# Tuning a nanobody against a polysaccharide monooxygenase

The target is AA9 family lytic polysaccharide monooxygenase A, a copper enzyme that cleaves polysaccharides by oxidation. The modelled binding site consists mostly of loops, with one aromatic stretch and one of small, largely polar residues.

Target sequence: MKLTTSVALLAAAGAQAHYTFPQTDINGQLSGEWVTIRETTNHYSHGPVTDVTSDQIRCYELNPGTPAPQIATVQAGGTVTFTVDPSIQHPGPLQFYMAKAPSGQTAATFQGTGNVWFKIYEDGPSGLGTSNITWPSSGKTEVSVKIPSCIAPGDYLLRVEHIALHSASTVGGAQFYLACAQLTVTGGTGTLNTGELVAFPGAYSATDPGILFQLYWPIPTSYTNPGPAPVSC

Starting nanobody: QVQLVESGGGLVQPGGSLRLSCAASGSSIRTYFVGWYRQAPGEQRESVASMNPKGETSYADSVKGRFTISRDNAKNTVALQMNSLKPEDTAVYYCHAFIITEDGADEYWGQGTQVTVSS

In silico complex, binder last:
Amino acid sequence: MKLTTSVALLAAAGAQAHYTFPQTDINGQLSGEWVTIRETTNHYSHGPVTDVTSDQIRCYELNPGTPAPQIATVQAGGTVTFTVDPSIQHPGPLQFYMAKAPSGQTAATFQGTGNVWFKIYEDGPSGLGTSNITWPSSGKTEVSVKIPSCIAPGDYLLRVEHIALHSASTVGGAQFYLACAQLTVTGGTGTLNTGELVAFPGAYSATDPGILFQLYWPIPTSYTNPGPAPVSC
Amino acid sequence: QVQLVESGGGLVQPGGSLRLSCAASGSSIRTYFVGWYRQAPGEQRESVASMNPKGETSYADSVKGRFTISRDNAKNTVALQMNSLKPEDTAVYYCHAFIITEDGADEYWGQGTQVTVSS
């Protein structure tokens, strides 16, 4: 972690290195804020979820049950980009999950409850054991994921998650920054094996090795991402 | 706010010894994690030895049994005793200190001192 900025930043609450994911960009079409992404509880404060057993760990919804105004359309194999406001400012992994809305529901009506989630992407650190441990998402003002080309077409929630590990040495210290986009996925072959589905809350324990984690000392030599392995075609 | 200045580097023959010293100023290092890192040309800076505020130590496998980190809180110094030196120990050695804060860690680095192990 770089030296925190000078005392002048103590007057700005936003300088507490907190962030949100307010917009999608698909095929160069940038949404308005909270138009395709369900507005999160931290829309104003930018603060994290710290209790992995809270319903907030699912989509961090400001108003549970209230959809975002629009459902974005993406082709299987296409890229969904989330903007980050202002940027990812802490070390930690970036992960993406999807959940398919069941028959009779849309991405707007689906709440994502139950064992419905599968992981499609995770990243992790380089340089473990050295003074220069790097995390691929650090400093990014946007983050992206490719929708699996073999996914079943239909309506989905897409959950972006960044886990900030700078305070993760104690139980309840890891900070979760997340949001859910509402998607219609077109064109997939429907052959994706999603593996065992997980629930939010349910997938994480506060004591998981990728959540309760000694980032600083001794210098870590390994990291295990929390949650299931990402699926692929 | 801490400033770190290393001393004690130089040229030594294989099998020889050097003692590096790091003088800290600006604040007491009593509550800091302290350590020594090294960097050879074209390589990443790697941890060599470190010590938490309680005095517990950690060493790179390549230096265990040969190097000893110590600190003197009264003098505000950190030292690295390097014995049985090998050509692969040749690097710039950096003193390092950090303290954990609410928003992460505040880290401080010295300017580095060259250690060359060559016959």
């Amino acid at each position: 972690m770089k030296l925190t900025t000078s005392v002048a930043l103590l007057a700005a609450a936003g300088a507490q290195a907190h962030y949100t994911f307010p917009q999608t960009d698909i095929n160069g079409q940038l949404s308005g804020e909270w138009v395709t992404i369900r507005e999160t509880t931290n829309h104003y404060s930018h603060g994290p979820v710290t209790d992995v057993t809270s319903d907030q760990i699912r989509c961090y919804e400001l108003n549970p049950g209230t959809p975002a105004p629009q459902i974005a359309t993406v082709q299987a194999g296409g890229t969904v980009t989330f903007t980050v406001d202002p940027s990812i400012q802490h070390p930690g992994p970036l992960q993406f999950y999807m959940a398919k809305a069941p028959s009779g529901q849309t991405a707007a009506t689906f709440q994502g409850t139950g064992n419905v989630w599968f992981k499609i992407y995770e990243d992790g650190p380089s340089g473990l054991g050295t003074s220069n441990i790097t995390w691929p998402s650090s400093g990014k003002t946007e983050v992206s994921v490719k929708i699996p080309s073999c996914i079943a077409p239909g309506d989905y929630l897409l959950r972006v998650e960044h886990i900030a590990l700078h305070s993760a040495s104690t139980v309840g210290g890891a900070q979760f920054y997340l949001a859910c986009a509402q998607l219609t996925v077109t064109g997939g072959t429907g052959t994706l094996n999603t593996g065992e589905l997980v629930a939010f809350p349910g997938a994480y324990s506060a004591t998981d090795p990728g959540i309760l984690f000694q980032l600083y000392w001794p210098i870590p030599t390994s990291y295990t991402n929390p949650g299931p392995a990402p699926v692929s075609c | 706010q801490v400033q770190l200045v290393e001393s004690g580097g130089g040229l030594v023959q294989p099998g020889g010894s050097l003692r590096l010293s790091c003088a800290a100023s600006g604040s007491s290092i009593r509550t800091y994690f302290v350590g020594w890192y090294r960097q050879a040309p074209g390589e990443q800076r790697e941890s060599v030895a470190s010590m938490n505020p309680k005095g517990e130590t950690s060493y790179a496998d390549s230096v265990k049994g040969r190097f000893t980190i110590s600190r003197d809180n009264a003098k505000n110094t950190v030292a690295l005793q390097m014995n049985s030196l090998k050509p692969e120990d040749t690097a710039v050695y950096y003193c390092h200190a950090f303290i954990i804060t609410e928003d992460g860690a505040d880290e401080y680095w010295g300017q580095g001192t060259q250690v060359t192990v060559s016959s």

All structures and binding effects described here are computed, not measured. Numbering runs sequentially along each chain, without an antibody scheme.

At the start, binder F33 in CDR1 and S50 and N52 in CDR2 meet target W217. In CDR3, F98, I100 and A105 lie against target Y216, and E102 makes a backbone hydrogen bond with target S167. Framework residues Y37, R45 and W109 gather around target S131, and Y37 also reaches target I219. Each variant mutates the current lead, initially this nanobody, and is compared with it.

## F33->Y

Q: Binder F33 rests against target W217. What does adding a hydroxyl with F33->Y do?

A: Predicted binding is about the same, so F33 stays. The pose shifts, but tyrosine still meets the tryptophan, probably because the aromatic ring is preserved.

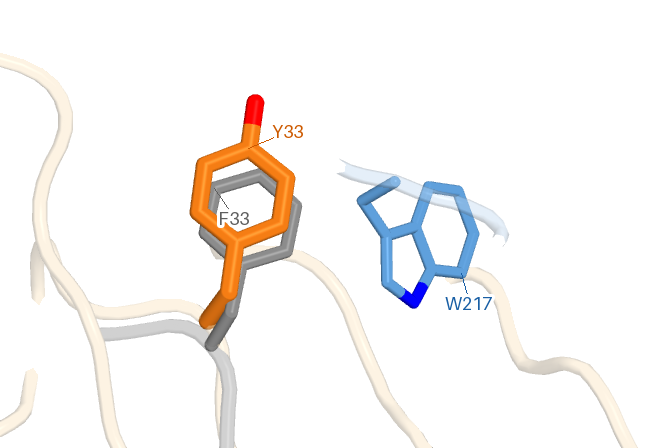
F33->Y beside target W217, with the old side chain gray, the new one orange and the target residue blue. Here and below, any dashes link polar atoms that lie close in one sampled model; only those that persist from model to model count as bonds in the text.

## S58->A

Q: S58 in CDR2 only grazes target W217 and P218. How does S58->A fare?

A: It comes out ahead in the prediction and becomes the current lead. In a shifted pose, alanine packs against both rings, which plausibly prefer a nonpolar neighbor. Binder S47 gains a backbone-to-backbone hydrogen bond with target G129, while binder R45 loses a hydrogen bond to target S131.

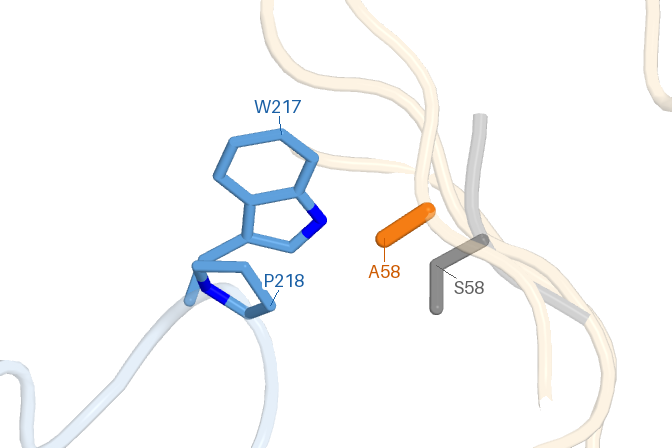
S58->A with target W217 and P218.

## F33->V and F98->Y

Q: Binder F33 contacts target W217, and binder F98 contacts target Y216. What follows from combining F33->V with F98->Y?

A: The calculation strongly disfavors the pair, which is dropped. No reliable pose emerges. Losing the ring at position 33 may matter, but the two effects cannot be separated.

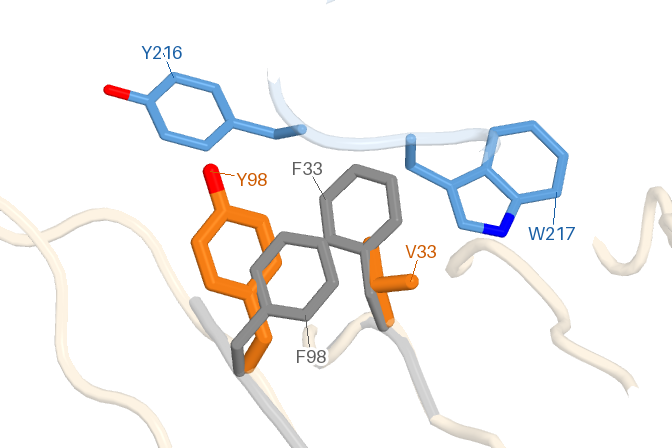
F33->V and F98->Y overlaid on the earlier pose, with target Y216 and W217.

## M51->V

Q: M51 in CDR2 makes only marginal contact with target W217. Does M51->V matter?

A: It is predicted to strengthen binding and is kept. The pose moves, yet valine is just as peripheral, so its contacts do not explain the gain.

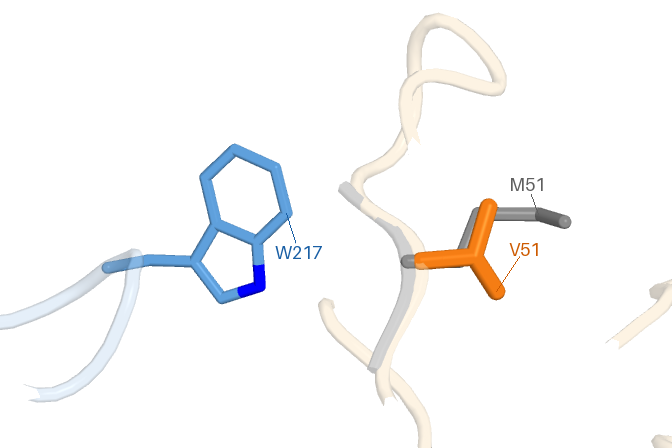
M51->V near target W217, with the old binder overlaid on the new pose.

## I100->L

Q: I100 in CDR3 leans on target Y216. What happens when I100->L moves the side chain's branch point?

A: The modelled interface improves, making this the current lead. Leucine keeps the tyrosine contact, although binder F98 loses a contact it had picked up with target W217. Leucine's shape may fit the tyrosine ring more comfortably.

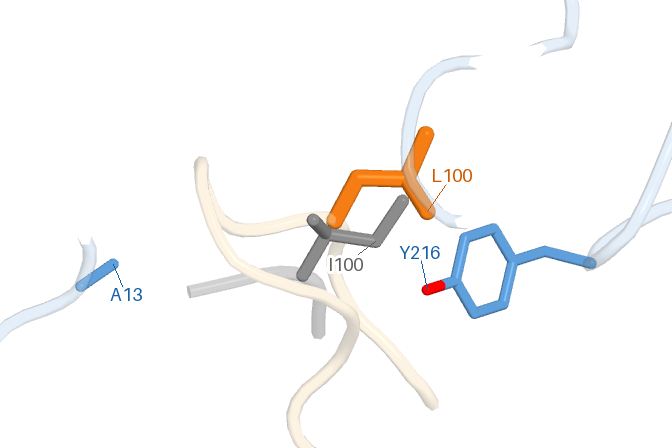
I100->L with target A13 and Y216.

## F33->Y and S50->T

Q: Binder F33 packs against target W217, to which binder S50 hydrogen-bonds. How do F33->Y and S50->T perform together?

A: The variant is a much poorer predicted binder and is set aside. Both new residues touch the tryptophan and the hydrogen bond survives, leaving no obvious cause. Since F33->Y was neutral in an earlier design, suspicion falls on threonine, though this pair cannot settle it.

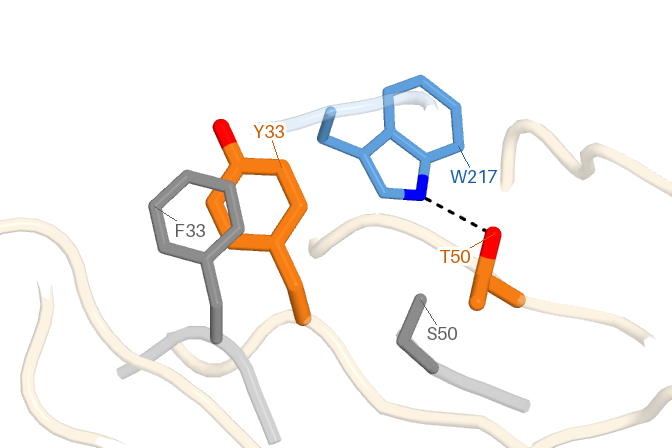
F33->Y and S50->T around target W217.

## G104->L

Q: G104 in CDR3 brushes target Y216. What comes of giving it a side chain with G104->L?

A: The variant falls far behind in the prediction, and glycine stays. The binder cannot be placed with confidence. Perhaps the loop needs backbone angles that favor glycine, or lacks room for leucine.

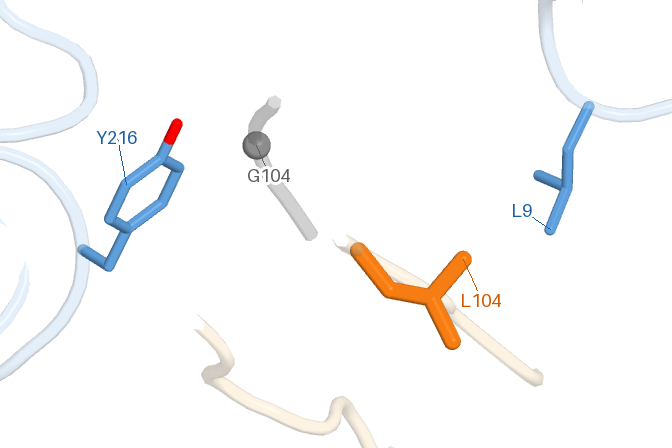
G104->L overlaid on the earlier pose, with target L9 and Y216.

## S50->H

Q: S50 in CDR2 hydrogen-bonds to target W217. What does S50->H, offering a different polar group, do?

A: It is predicted to weaken binding sharply and is discarded. With no dependable pose to inspect, one guess is that histidine's ring is too large for this spot.

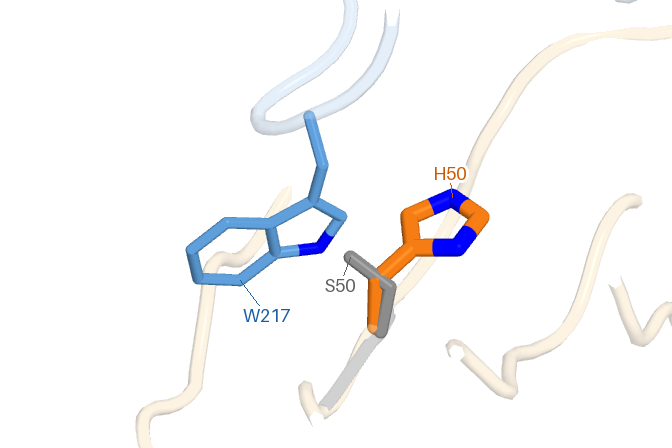
S50->H superimposed on the earlier pose, beside target W217.

## D106->G

Q: D106 in CDR3 has no consistent target contact. What is the effect of D106->G?

A: The modelled interface deteriorates severely, so the current lead stands. The binding arrangement becomes uncertain, possibly because another glycine makes CDR3 too flexible.

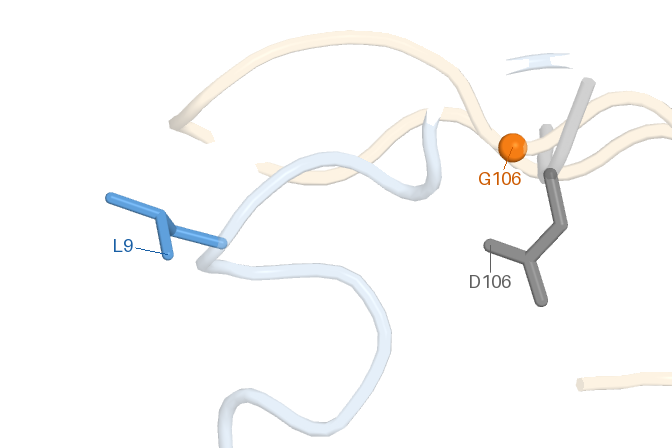
D106->G with target L9.

## F98->L

Q: F98 in CDR3 sits against target Y216. How does F98->L, still hydrophobic but without a ring, compare?

A: It is a poorer predicted binder, and F98 is retained. Leucine still reaches the tyrosine, but binder Y37 loses contact with target I219. The broader phenyl ring may better support the surrounding packing.

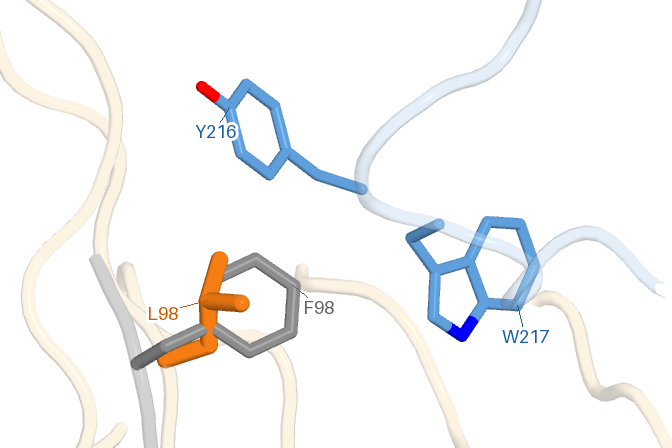
F98->L with target Y216 and W217.

## A58->W and D106->Y

Q: Binder A58 touches target W217 and P218, while binder D106 lacks a steady partner. What do the bulkier A58->W and D106->Y bring?

A: The prediction is essentially level, and neither is adopted. In a shifted pose, binder W58 additionally reaches target I219, and binder Y106 meets target V7 and L9. Binder F98 and A105 gain contacts with target W217 and L10, respectively. More contact evidently need not mean stronger predicted binding.

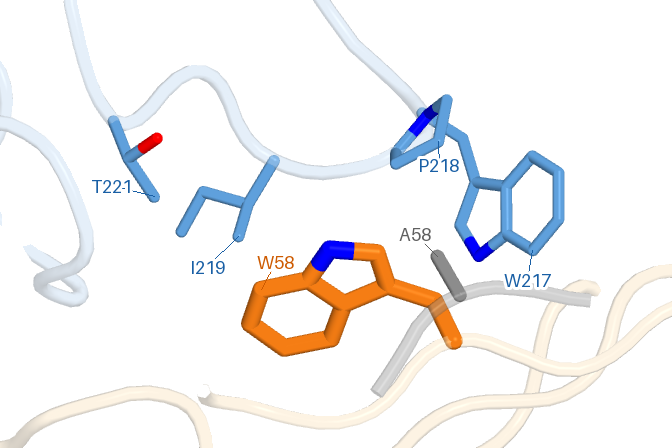
A58->W with target W217, P218, I219 and T221.

## F33->S

Q: F33 in CDR1 lays its ring against target W217. What if F33->S makes it small and polar?

A: The calculation heavily disfavors this, and it is rejected. No trustworthy pose is found. Given that tyrosine alone was tolerated, the tryptophan probably needs a large aromatic partner here.

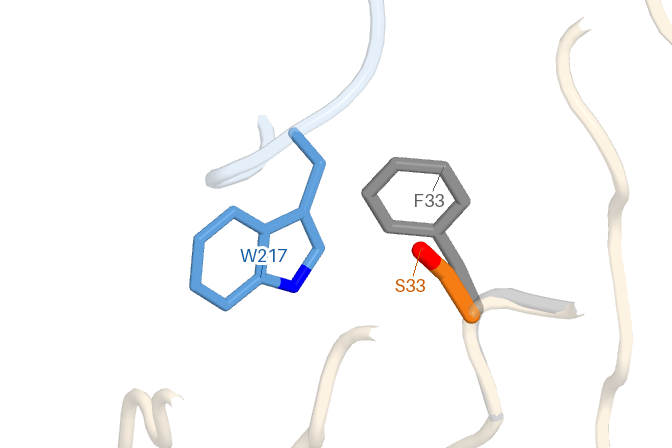
F33->S overlaid on the earlier pose, beside target W217.

## N52->Q

Q: N52 in CDR2 also lies against target W217. How does lengthening it by one methylene, N52->Q, turn out?

A: Predicted binding weakens greatly, so asparagine remains. The pose is unresolved, and the longer amide may simply not fit beside the tryptophan.

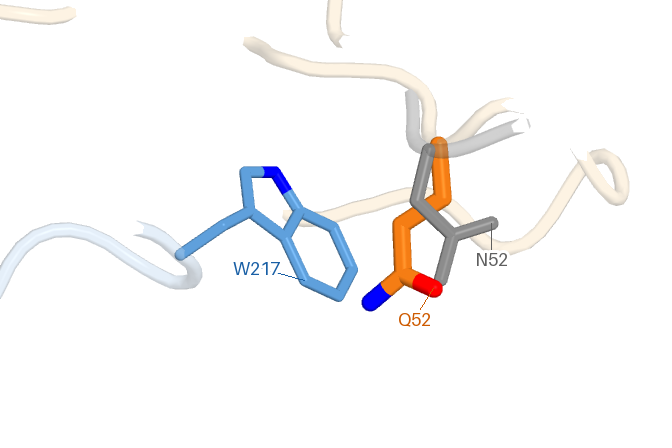
N52->Q superimposed on the earlier pose, with target W217.

## E102->F

Q: In the current lead, E102 in CDR3 merely skims target H166 and S167. What does trading charge for a ring with E102->F do?

A: Predicted binding hardly changes, and E102 stays. Phenylalanine only grazes target H166, suggesting that this side chain sits at the edge of the interface.

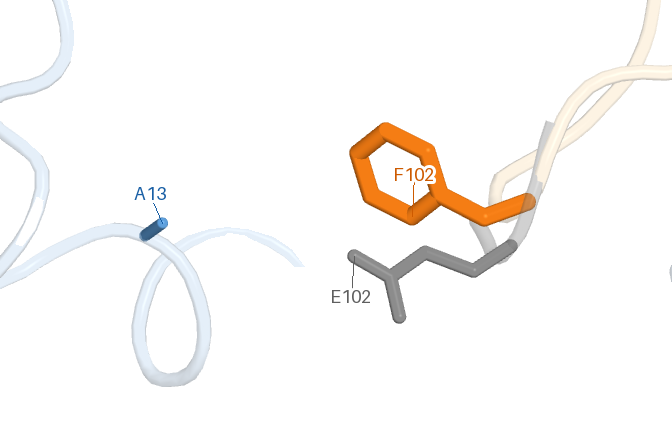
E102->F with target A13.

## S50->T

Q: Binder S50 forms a hydrogen bond with target W217. What does S50->T do by itself?

A: It comes out far behind in the prediction and is not kept. The hydrogen bond persists, so the contacts give no explanation, though a tight space would account for both threonine and histidine. This mutation alone could explain the loss seen when it accompanied F33->Y.

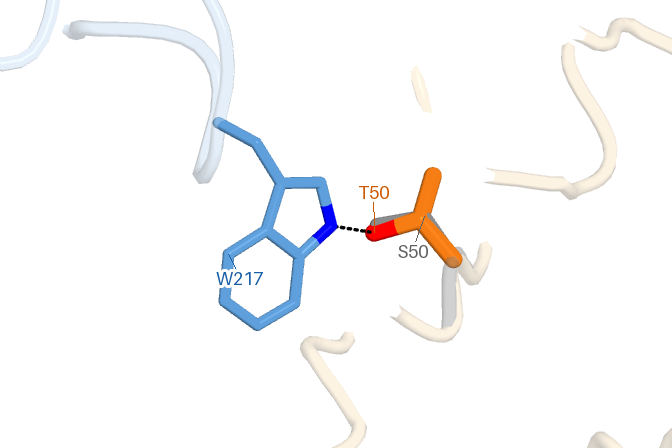
S50->T beside target W217.

## I99->T and E107->H

Q: Neither I99 nor E107 in CDR3 touches the target consistently. What results from I99->T with E107->H?

A: The calculation favors the pair, and both are carried forward. Neither new residue makes steady contact, but binder F98 regains its packing against target W217. An indirect adjustment of the loop is plausible, and neither mutation can be credited alone.

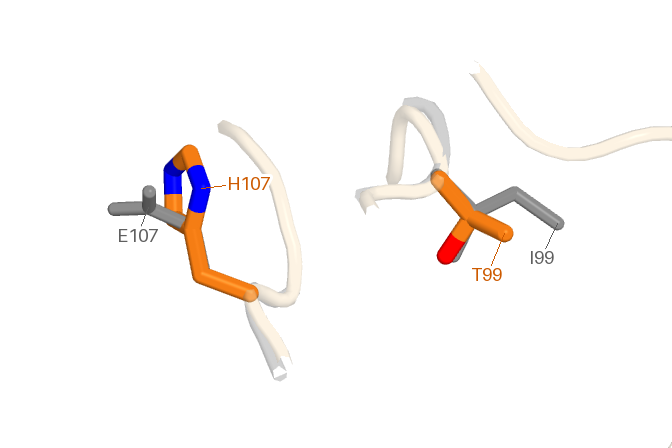
I99->T and E107->H, with no target residue near enough to be drawn.

## What this target wants

The best design combines M51->V, S58->A, I99->T, I100->L and E107->H. It is a far better predicted binder than the start, with a confidently modelled interface.

Final nanobody: QVQLVESGGGLVQPGGSLRLSCAASGSSIRTYFVGWYRQAPGEQRESVASVNPKGETAYADSVKGRFTISRDNAKNTVALQMNSLKPEDTAVYYCHAFTLTEDGADHYWGQGTQVTVSS

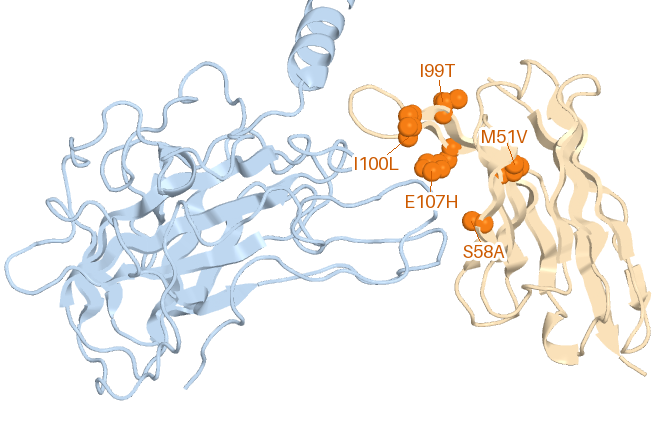
The whole final complex, with the target pale blue, the binder pale orange and side chains that differ from the start as orange spheres.

The predictions favor a close fit around target Y216 and W217. For the tryptophan, they prefer an aromatic residue at binder position 33, serine at 50, asparagine at 52 and a nonpolar residue at 58, where alanine suffices. For the tyrosine, they favor binder F98 and L100, with A105 alongside. Binder V51 and the T99 and H107 pair appear to help indirectly.

The framework supplies a second modelled patch that no variant tests. Binder Y37, R45 and W109 surround target S131, while binder Q44 and S47 hydrogen-bond to target T130 and G129, respectively.

The calculations argue against removing the binder's rings at 33 or 98, enlarging S50, N52 or G104, or placing glycine at 106. Extra aromatic bulk at 102, or at 58 and 106 together, brings no predicted gain.